The binder, an antibody Fv, covers a largely helical surface of a bacterial Apea-like HEPN domain-containing protein. Acidic and basic side chains dominate this surface, interspersed with tyrosines and a few aliphatic residues. All structures and outcomes here are computational predictions, and none comes from an assay.

Target sequence: MVLVTRYMGAKNIREMMQKDQYIEVFTHTQLGIEKILWDKIVGIFESEKAMLVRKTIEESRGRTDRSNATTGELIKWAHFLGAIDNYEWSDLIDFNKKRNDIIHGHGQWWHFDKKHREALYKGIRFLEKNDF

Starting design: VH: QVQLQQSDAELVKPGASVKISCKASGYIFINYRMHWAKQKPEQGLEWIGYINPNSDKTKYNEKFKGKATLTADKSSSTAYMQLNSLTSEDSAVYFCKRWSGNHWGQGTTLTVSS VL: DIQMTQSPASLSVSVGETVTITCRASENILEDLAWYQQKQGKSPQLLVYAATNLADGVPSRFSGSGSGTQYSLKINSLQSEDFGSYYCQHEFSYPYTFGGGTRLEIK

The two are predicted to dock like this:
Amino acid sequence: MVLVTRYMGAKNIREMMQKDQYIEVFTHTQLGIEKILWDKIVGIFESEKAMLVRKTIEESRGRTDRSNATTGELIKWAHFLGAIDNYEWSDLIDFNKKRNDIIHGHGQWWHFDKKHREALYKGIRFLEKNDF
Amino acid sequence: QVQLQQSDAELVKPGASVKISCKASGYIFINYRMHWAKQKPEQGLEWIGYINPNSDKTKYNEKFKGKATLTADKSSSTAYMQLNSLTSEDSAVYFCKRWSGNHWGQGTTLTVSS
Amino acid sequence: DIQMTQSPASLSVSVGETVTITCRASENILEDLAWYQQKQGKSPQLLVYAATNLADGVPSRFSGSGSGTQYSLKINSLQSEDFGSYYCQHEFSYPYTFGGGTRLEIK
């Protein structure tokens, strides 16, 4: 797992969005989302169980593409455990899907459109409403 | 099932204080901001502020700084709003609302009467 | 503070008509806008979040649109249960300001 020692807050990420720095926005937003999801999942359990739960989830993520599948897996775990509701889940799934489009260049070199912009806002909104 | 149960209507005299409660159930209380809003007849809705129950971080509409104080009790999953130095202008229905989705308390009517 | 100018203030229409309610923000709010319906004596109920997304259980005759500073709520083929008050609210920056409201009455 990559340890992130400095996170960019939602305000700064939104400023990047206003300057059309989309790749940076996707990357920083994804890192913030994962931090929030881990905090929410760990907060469900007592200290001793929280470490075991984190380890178990981390080990399951290691079987797949780390940049894409690990975020998607974490979103699924958070939803399954009740750490996020259906609204949050729907928004984060859309964010993750659109991020994957950009990172992998699926079918095209790179294609940023209105739906990608909407998905970025869903991610940023999630950070803002969780005080990130 | 998410529920937000607010305390009963209050009738109070000018100059008093009141503390309105909002008891949450059916979700992880500390994972969501709790917002508060005021609604006077024919004046619409005003956002008062929110509390993040995990960190106790608060944010207030400037109009309500000094008037409203937001707190949360994690052990009882209850958010509170205290209103001080009450006047007739504070007579309204007050709502709590959880961030994300459609989760509102039923409202608490406050009547400030001389 | 970002001002939310909602129009019209009231509207009298017949069942089956199409209604559009507008909300203008004094600044760009980047689609961080919700629409609420409120029946008399009840709590507001979420219709639309993030400008265009319907909340769970909201009929497809409702739709939200807009960007930047201009937003709209459209109700196609109005039903008798749609009367009441409607409010927009932004959550882009503090304070999270509501529009002044639109009272929708059945003619």
């Amino acid at each position: 797992m990559v340890l992130v020692t400095r996170y960019m807050g939602a305000k700064n990420i939104r400023e990047m969005m206003q300057k059309d720095q989309y790749i940076e926005v996707f990357t920083h937003t994804q890192l913030g989302i994962e931090k929030i999801l881990w905090d929410k999942i760990v907060g469900i359990f007592e200290s001793e169980k929280a470490m075991l739960v984190r380890k178990t989830i981390e080990e399951s993520r290691g079987r797949t593409d780390r940049s894409n599948a690990t975020t998607g897996e974490l979103i699924k775990w958070a939803h399954f455990l009740g750490a996020i509701d259906n609204y949050e889940w729907s928004d984060l799934i859309d964010f993750n899907k659109k991020r994957n489009d950009i990172i992998h260049g699926h079918g095209q070199w790179w294609h940023f459109d209105k739906k990608h912009r909407e998905a970025l806002y869903k991610g940023i909104r999630f950070l803002e409403k969780n005080d990130f | 099932q998410v529920q937000l149960q607010q305390s009963d209507a209050e009738l109070v005299k000018p100059g008093a204080s009141v503390k309105i409660s909002c008891k949450a159930s059916g979700y992880i209380f500390i994972n969501y901001r709790m917002h508060w809003a005021k609604q006077k007849p024919e004046q619409g809705l005003e956002w008062i502020g929110y509390i993040n129950p995990n960190s106790d971080k608060t944010k207030y509409n400037e109009k309500f700084k000094g008037k409203a104080t937001l707190t949360a009790d994690k052990s009882s999953s209850t958010a509170y709003m205290q209103l001080n130095s009450l006047t007739s202008e504070d007579s309204a229905v007050y709502f709590c609302k959880r961030w994300s989705g459609n989760h509102w308390g039923q409202g608490t009517t406050l009547t400030v009467s001389s | 503070d970002i001002q939310m100018t909602q129009s019209p203030a009231s509207l009298s229409v017949s069942v089956g008509e199409t209604v559009t309610i507008t909300c203008r923000a004094s600044e760009n709010i980047l689609e961080d806008l919700a629409w609420y319906q409120q029946k008399q004596g009840k709590s507001p109920q979420l219709l639309v979040y993030a400008a265009t997304n319907l909340a769970d259980g909201v009929p497809s005759r409702f739709s939200g649109s807009g960007s930047g500073t201009q937003y709209s709520l459209k109700i196609n083929s109005l039903q008798s249960e749609d009367f009441g008050s409607y409010y927009c609210q932004h959550e882009f920056s503090y304070p999270y300001t509501f529009g002044g409201g639109t009272r929708l009455e059945i003619k």

Numbering is sequential along each chain. Binder residues are marked VH or VL, and unmarked residues belong to the target. Each trial is compared with the incumbent, the best design up to that point.

## Trial 1: VL 31

Asparagine in place of VL Glu31 brings a predicted gain in binding and is carried forward. The glutamate in CDR-L1 forms a salt bridge with Arg117, whereas the asparagine rests against Tyr121. Elsewhere, VH Trp99 and VL Asp32 settle against Arg125. Removing a negative charge near Glu118 may be worth more than the lost salt bridge.

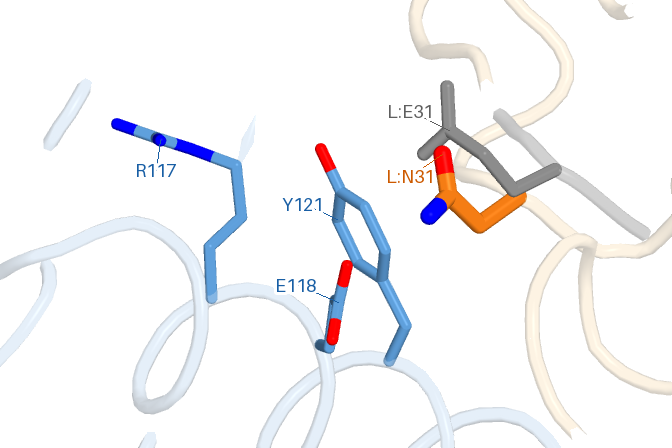
Asparagine in place of VL Glu31 near Arg117, Glu118 and Tyr121, with the old side chain in gray, the new in orange and target residues in blue. In every panel, a dashed line is a polar contact in that particular model; the description keeps to bonds found in a majority of the models.

## Trial 2: VH 57 and VH 101

For methionine in place of VH Lys57 and asparagine in place of VH Gly101, predicted binding moves sharply downward. The incumbent stays. The lysine pairs with Asp131, which uncharged methionine cannot do, and the CDR-H3 glycine only grazes Tyr87. The variant cannot be placed reliably on the target, so the cause remains uncertain.

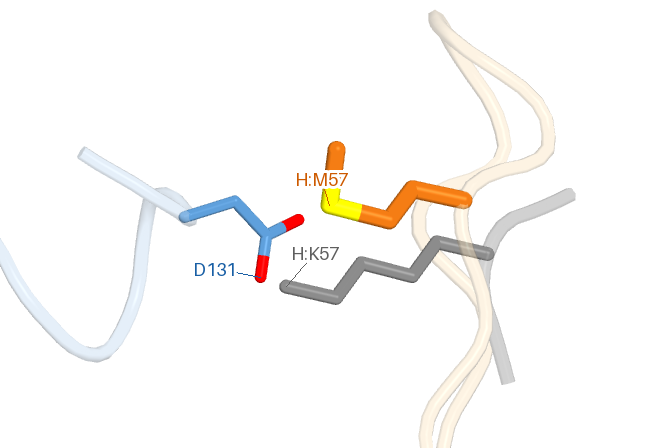
Methionine in place of VH Lys57, shown with Asp131.

## Trial 3: VL 31 and VL 92

The variant with isoleucine in place of VL Asn31 and glutamine in place of VL Phe92 should bind about as well as the incumbent, which is retained. Isoleucine lies against Tyr121 as asparagine does. Glutamine gives up the phenylalanine's packing and backbone hydrogen bond with Arg14. That contact appears dispensable, unless the isoleucine compensates.

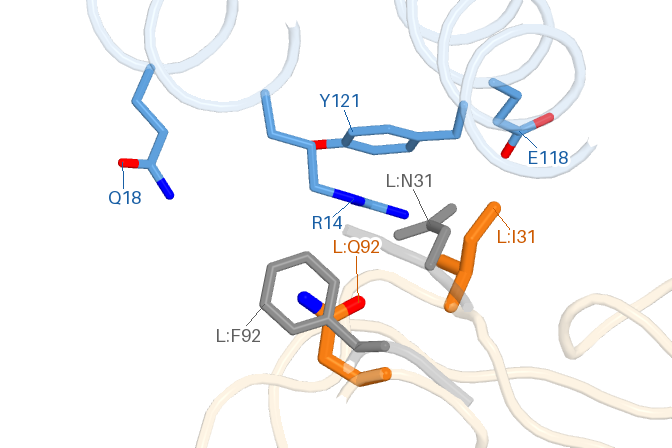
Isoleucine in place of VL Asn31 and glutamine in place of VL Phe92, with Arg14, Gln18, Glu118 and Tyr121.

## Trial 4: VH 33 and VL 30

With glutamine in place of VH Arg33 and aspartate in place of VL Leu30, predicted binding improves, and both are carried forward. The arginine forms salt bridges with Glu128 and Asp131 but brings its positive charge close to Lys129. Neutral glutamine hydrogen bonds to Asp131 and the Lys129 backbone, while Lys129 gains a salt bridge with VL Glu91. The aspartate loses leucine's contact with Arg14 but adds a hydrogen bond to Tyr121. Relief of repulsion may contribute, although the two effects cannot be separated.

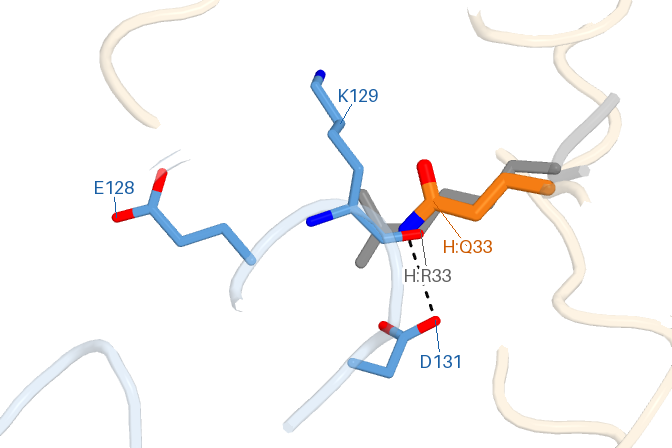
Glutamine in place of VH Arg33, with Glu128, Lys129 and Asp131.

## Trial 5: VH 33 and VL 32

The prediction for tyrosine in place of VH Gln33 and glutamate in place of VL Asp32 is that binding is far down, so neither is kept. In the incumbent, the glutamine bonds to Lys129 and Asp131, and the aspartate only brushes Arg125. Both replacements are larger and might crowd the interface, but no trustworthy complex emerges to show this.

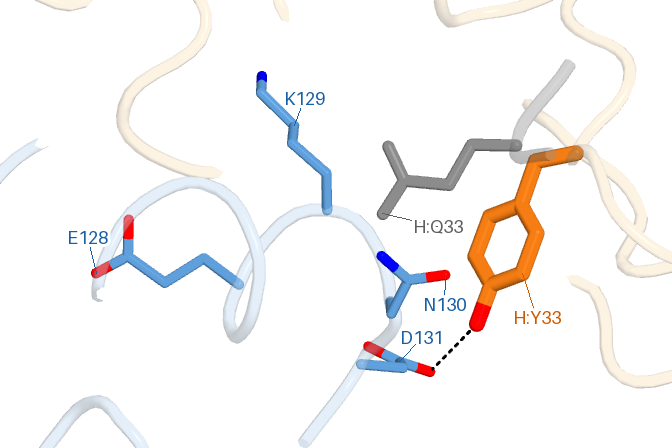
Tyrosine in place of VH Gln33, with Glu128, Lys129, Asn130 and Asp131.

## Trial 6: VH 31 and VH 99

Valine in place of VH Asn31, together with aspartate in place of VH Trp99, causes a large predicted loss in binding and is rejected. Valine keeps the contacts with Lys40 but loses the hydrogen bond to the Ala83 backbone. Tryptophan packs against Glu88 and Lys129, whereas aspartate contacts only Lys129, forming a salt bridge. An added negative charge near Glu88 may be costly, though either substitution could be responsible.

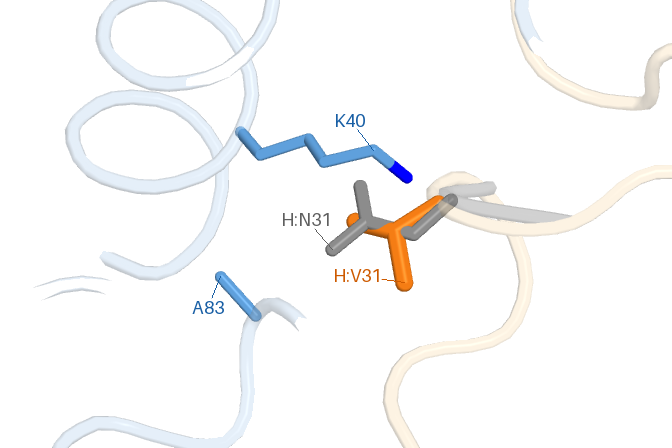
Valine in place of VH Asn31, with Lys40 and Ala83.

## Trial 7: VH 31 and VH 99

For phenylalanine in place of VH Asn31 and serine in place of VH Trp99, predicted binding moves upward, and the pair joins the incumbent. Phenylalanine also forgoes the Ala83 hydrogen bond, but it spreads across Lys40, Ile44 and Ala83 and keeps the backbone bond to Lys40. Serine scarcely reaches Lys129, and neighboring VH Ser100 now lies against Glu88. The ring plausibly suits this relatively nonpolar patch, although the smaller residue at VH 99 may also help.

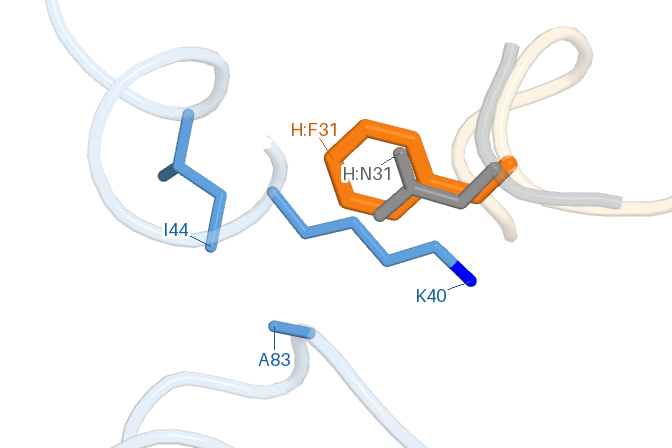
Phenylalanine in place of VH Asn31, with Lys40, Ile44 and Ala83.

## Trial 8: VH 52 and VH 102

The variant with glutamine in place of VH Asn52 and aspartate in place of VH Asn102 should bind less tightly than the incumbent and is dropped. Glutamine still touches Asp131 but loses the hydrogen bond, perhaps because its longer side chain misplaces the amide. At VH 102, a marginal contact with Tyr87 disappears. Either change may contribute.

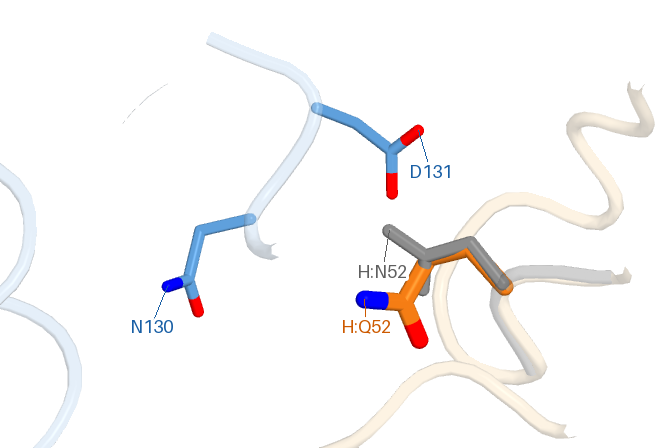
Glutamine in place of VH Asn52, with Asn130 and Asp131.

## Trial 9: VH 32 and VL 91

With asparagine in place of VH Tyr32 and tryptophan in place of VL Glu91, predicted binding weakens greatly, and the incumbent stands. The tyrosine packs against Glu88 and hydrogen bonds to both it and the Asp85 backbone, while the glutamate pairs with Lys129. Neither replacement holds a stable contact. Asparagine is probably too short and tryptophan lacks the charge, but their shares of the loss are unknown.

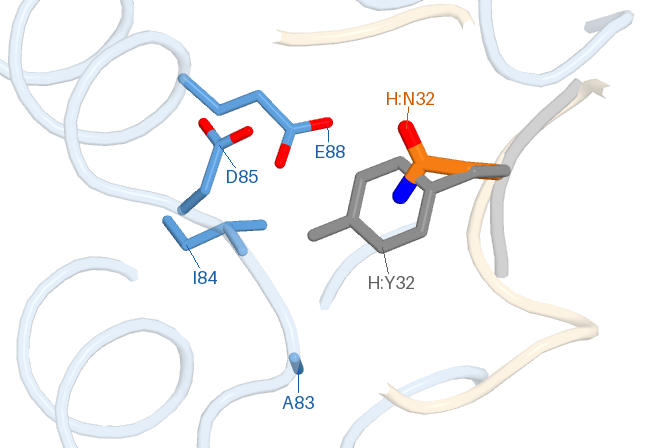
Asparagine in place of VH Tyr32, with Ala83, Ile84, Asp85 and Glu88.

## Trial 10: VH 99

The prediction for alanine in place of VH Ser99 is that binding stays roughly flat, so serine remains. Serine only grazes Lys129, and alanine makes no lasting contact. The hydroxyl therefore seems to contribute little.

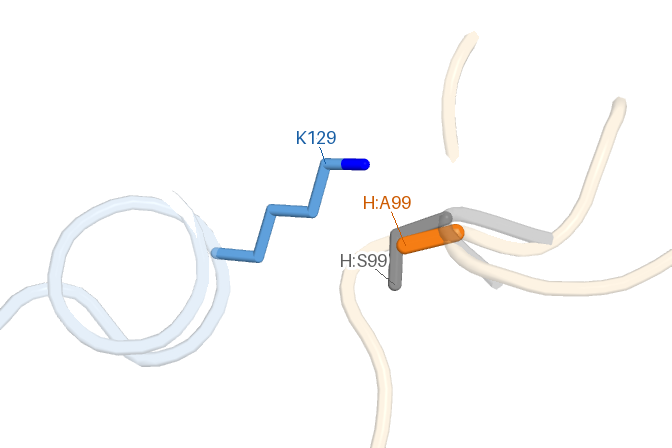
Alanine in place of VH Ser99, with Lys129.

## Trial 11: VL 31

Lysine in place of VL Asn31 makes little difference to predicted binding and is not adopted. In the current complex the asparagine lies against Glu118, and lysine does the same without forming a salt bridge. The position appears to tolerate a positive charge without profiting from it.

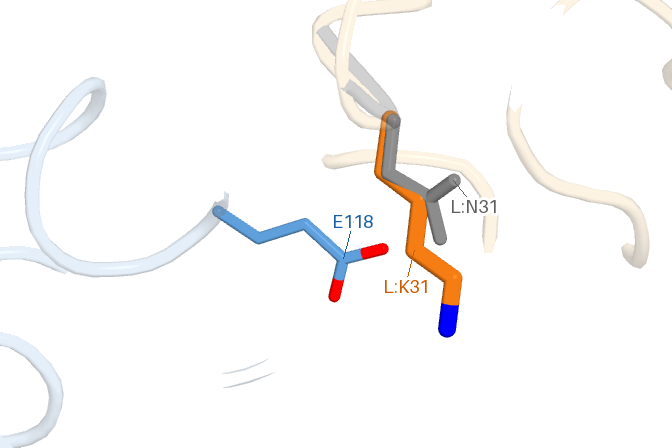
Lysine in place of VL Asn31, with Glu118.

## Trial 12: VH 31 and VH 100

For asparagine in place of VH Phe31 and asparagine in place of VH Ser100, predicted binding moves steeply downward, and both are discarded. VH 31 retains Lys40 but no longer covers Ile44 and Ala83. VH 100 stays against Glu88 but loses its hydrogen bond to Asp85. Both nonpolar packing and a polar anchor are given up, and either could account for the decline.

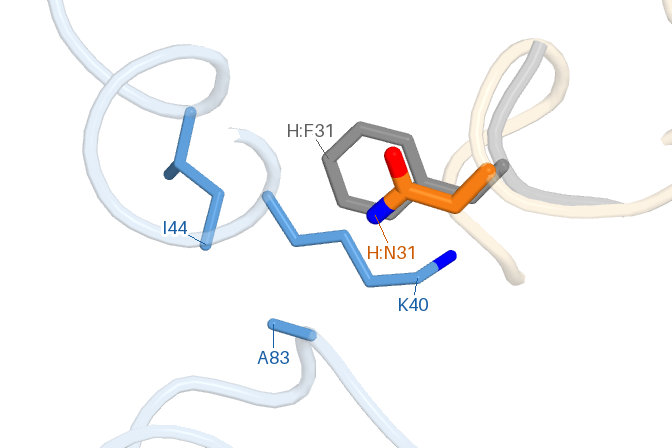
Asparagine in place of VH Phe31, with Lys40, Ile44 and Ala83.

## Trial 13: VH 100

The variant with proline in place of VH Ser100 should bind far less tightly than the incumbent and is set aside. Proline preserves the contact with Glu88, but with neither a hydroxyl nor a backbone NH it cannot donate a hydrogen bond to Asp85. CDR-L1 also loses packing against Arg117 and Glu118. This single substitution suggests that the Asp85 bond matters, though proline may additionally distort CDR-H3.

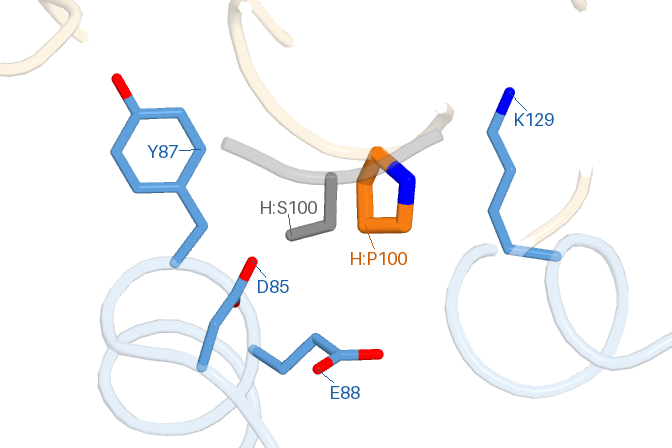
Proline in place of VH Ser100, with Asp85, Tyr87, Glu88 and Lys129.

## Trial 14: VH 99 and VL 49

With tyrosine in place of VH Ser99 and leucine in place of VL Tyr49, predicted binding weakens, leaving the incumbent unchanged. The new tyrosine packs against Lys129, which serine hardly reaches. Leucine in the VL framework keeps the contact with Tyr87 but loses Ser90. Reduced coverage there, or renewed bulk at VH 99, may explain the result.

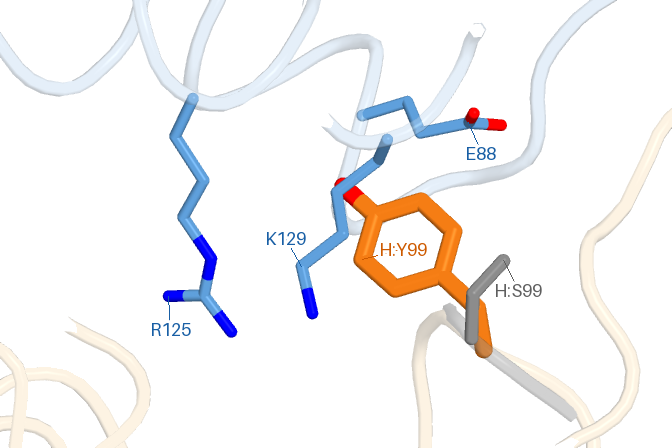
Tyrosine in place of VH Ser99, with Glu88, Arg125 and Lys129.

## Trial 15: VL 32

The prediction for serine in place of VL Asp32 is that binding is about level, and aspartate is kept. A hydrogen bond to Arg125 replaces the aspartate's salt bridge and packing. A small polar partner seems sufficient for this arginine.

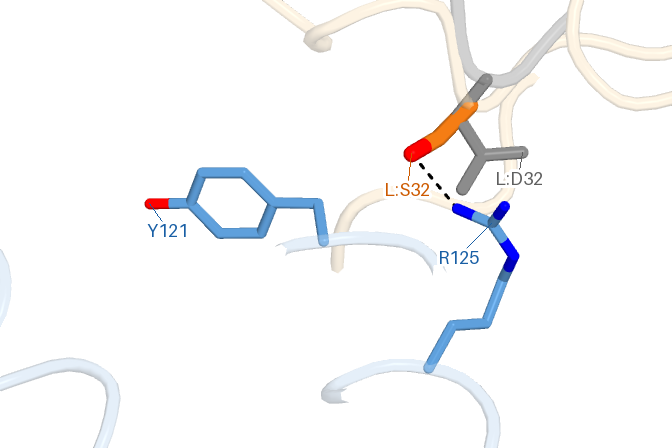
Serine in place of VL Asp32, with Tyr121 and Arg125.

## Trial 16: VH 52 and VL 31

Aspartate in place of VH Asn52, combined with glutamate in place of VL Asn31, produces a large predicted loss in binding and is not kept. The asparagines contact Asp131 and Glu118, respectively, so each substitution introduces an acid where the target presents one. The binder shifts, leaving the aspartate without a steady partner and the glutamate grazing Arg125, while VH Tyr32 parts from Glu88. Charge repulsion at one or both sites is a likely cause.

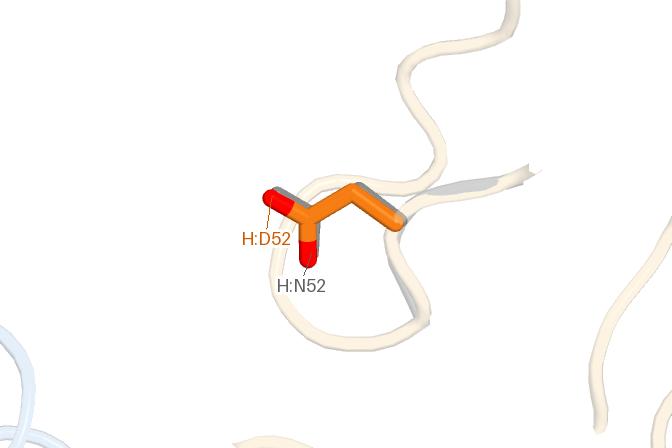
Aspartate in place of VH Asn52, with the old binder superimposed on the new pose and no target residue near enough to draw.

## The final design

The best design is the incumbent established in trial 7, carrying VH Phe31, VH Gln33, VH Ser99, VL Asp30 and VL Asn31. It is predicted to bind far better than the starting design, with a confidently modelled interface.

Final sequence: VH: QVQLQQSDAELVKPGASVKISCKASGYIFIFYQMHWAKQKPEQGLEWIGYINPNSDKTKYNEKFKGKATLTADKSSSTAYMQLNSLTSEDSAVYFCKRSSGNHWGQGTTLTVSS VL: DIQMTQSPASLSVSVGETVTITCRASENIDNDLAWYQQKQGKSPQLLVYAATNLADGVPSRFSGSGSGTQYSLKINSLQSEDFGSYYCQHEFSYPYTFGGGTRLEIK

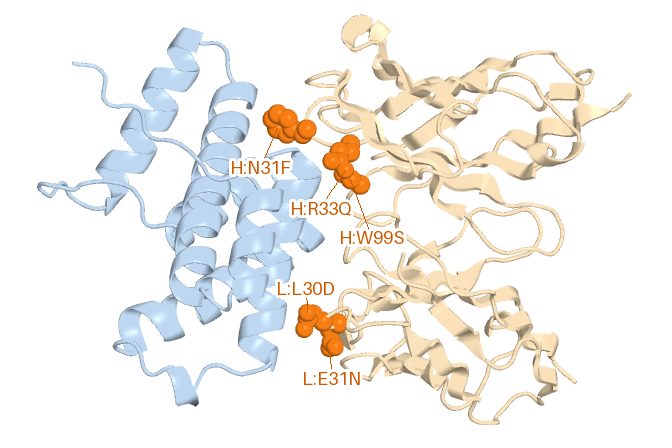
The final complex, with the target in pale blue, the binder in pale orange and side chains that differ from the start as orange spheres.

The predictions favor a binder that meets the target's acidic residues with well-placed hydrogen bond donors. VH Ser100 and VH Arg98 engage Asp85, VH Tyr32 engages Glu88, and VH Gln33, Tyr50, Asn52 and Lys57 surround Asp131. Of these, VH Ser100 has the most direct support, since the others are tested only in pairs or not at all.

The favored design also places an aromatic ring at VH 31 over Lys40, Ile44 and Ala83, and another at VL 49 against Tyr87 and Ser90. Acids at VL 30 and VL 91 pair with Arg117 and Lys129. There is more freedom elsewhere: serine or alanine serves at VH 99, aspartate or serine at VL 32, and asparagine, lysine or probably isoleucine at VL 31.

The predictions argue against proline at VH 100 and an acid at VL 31. More tentatively, they disfavor acids at VH 52 and VH 99, a bulky or positive side chain at VH 33, and substitutions that give up hydrogen bonds to Asp85, Glu88 or Asp131.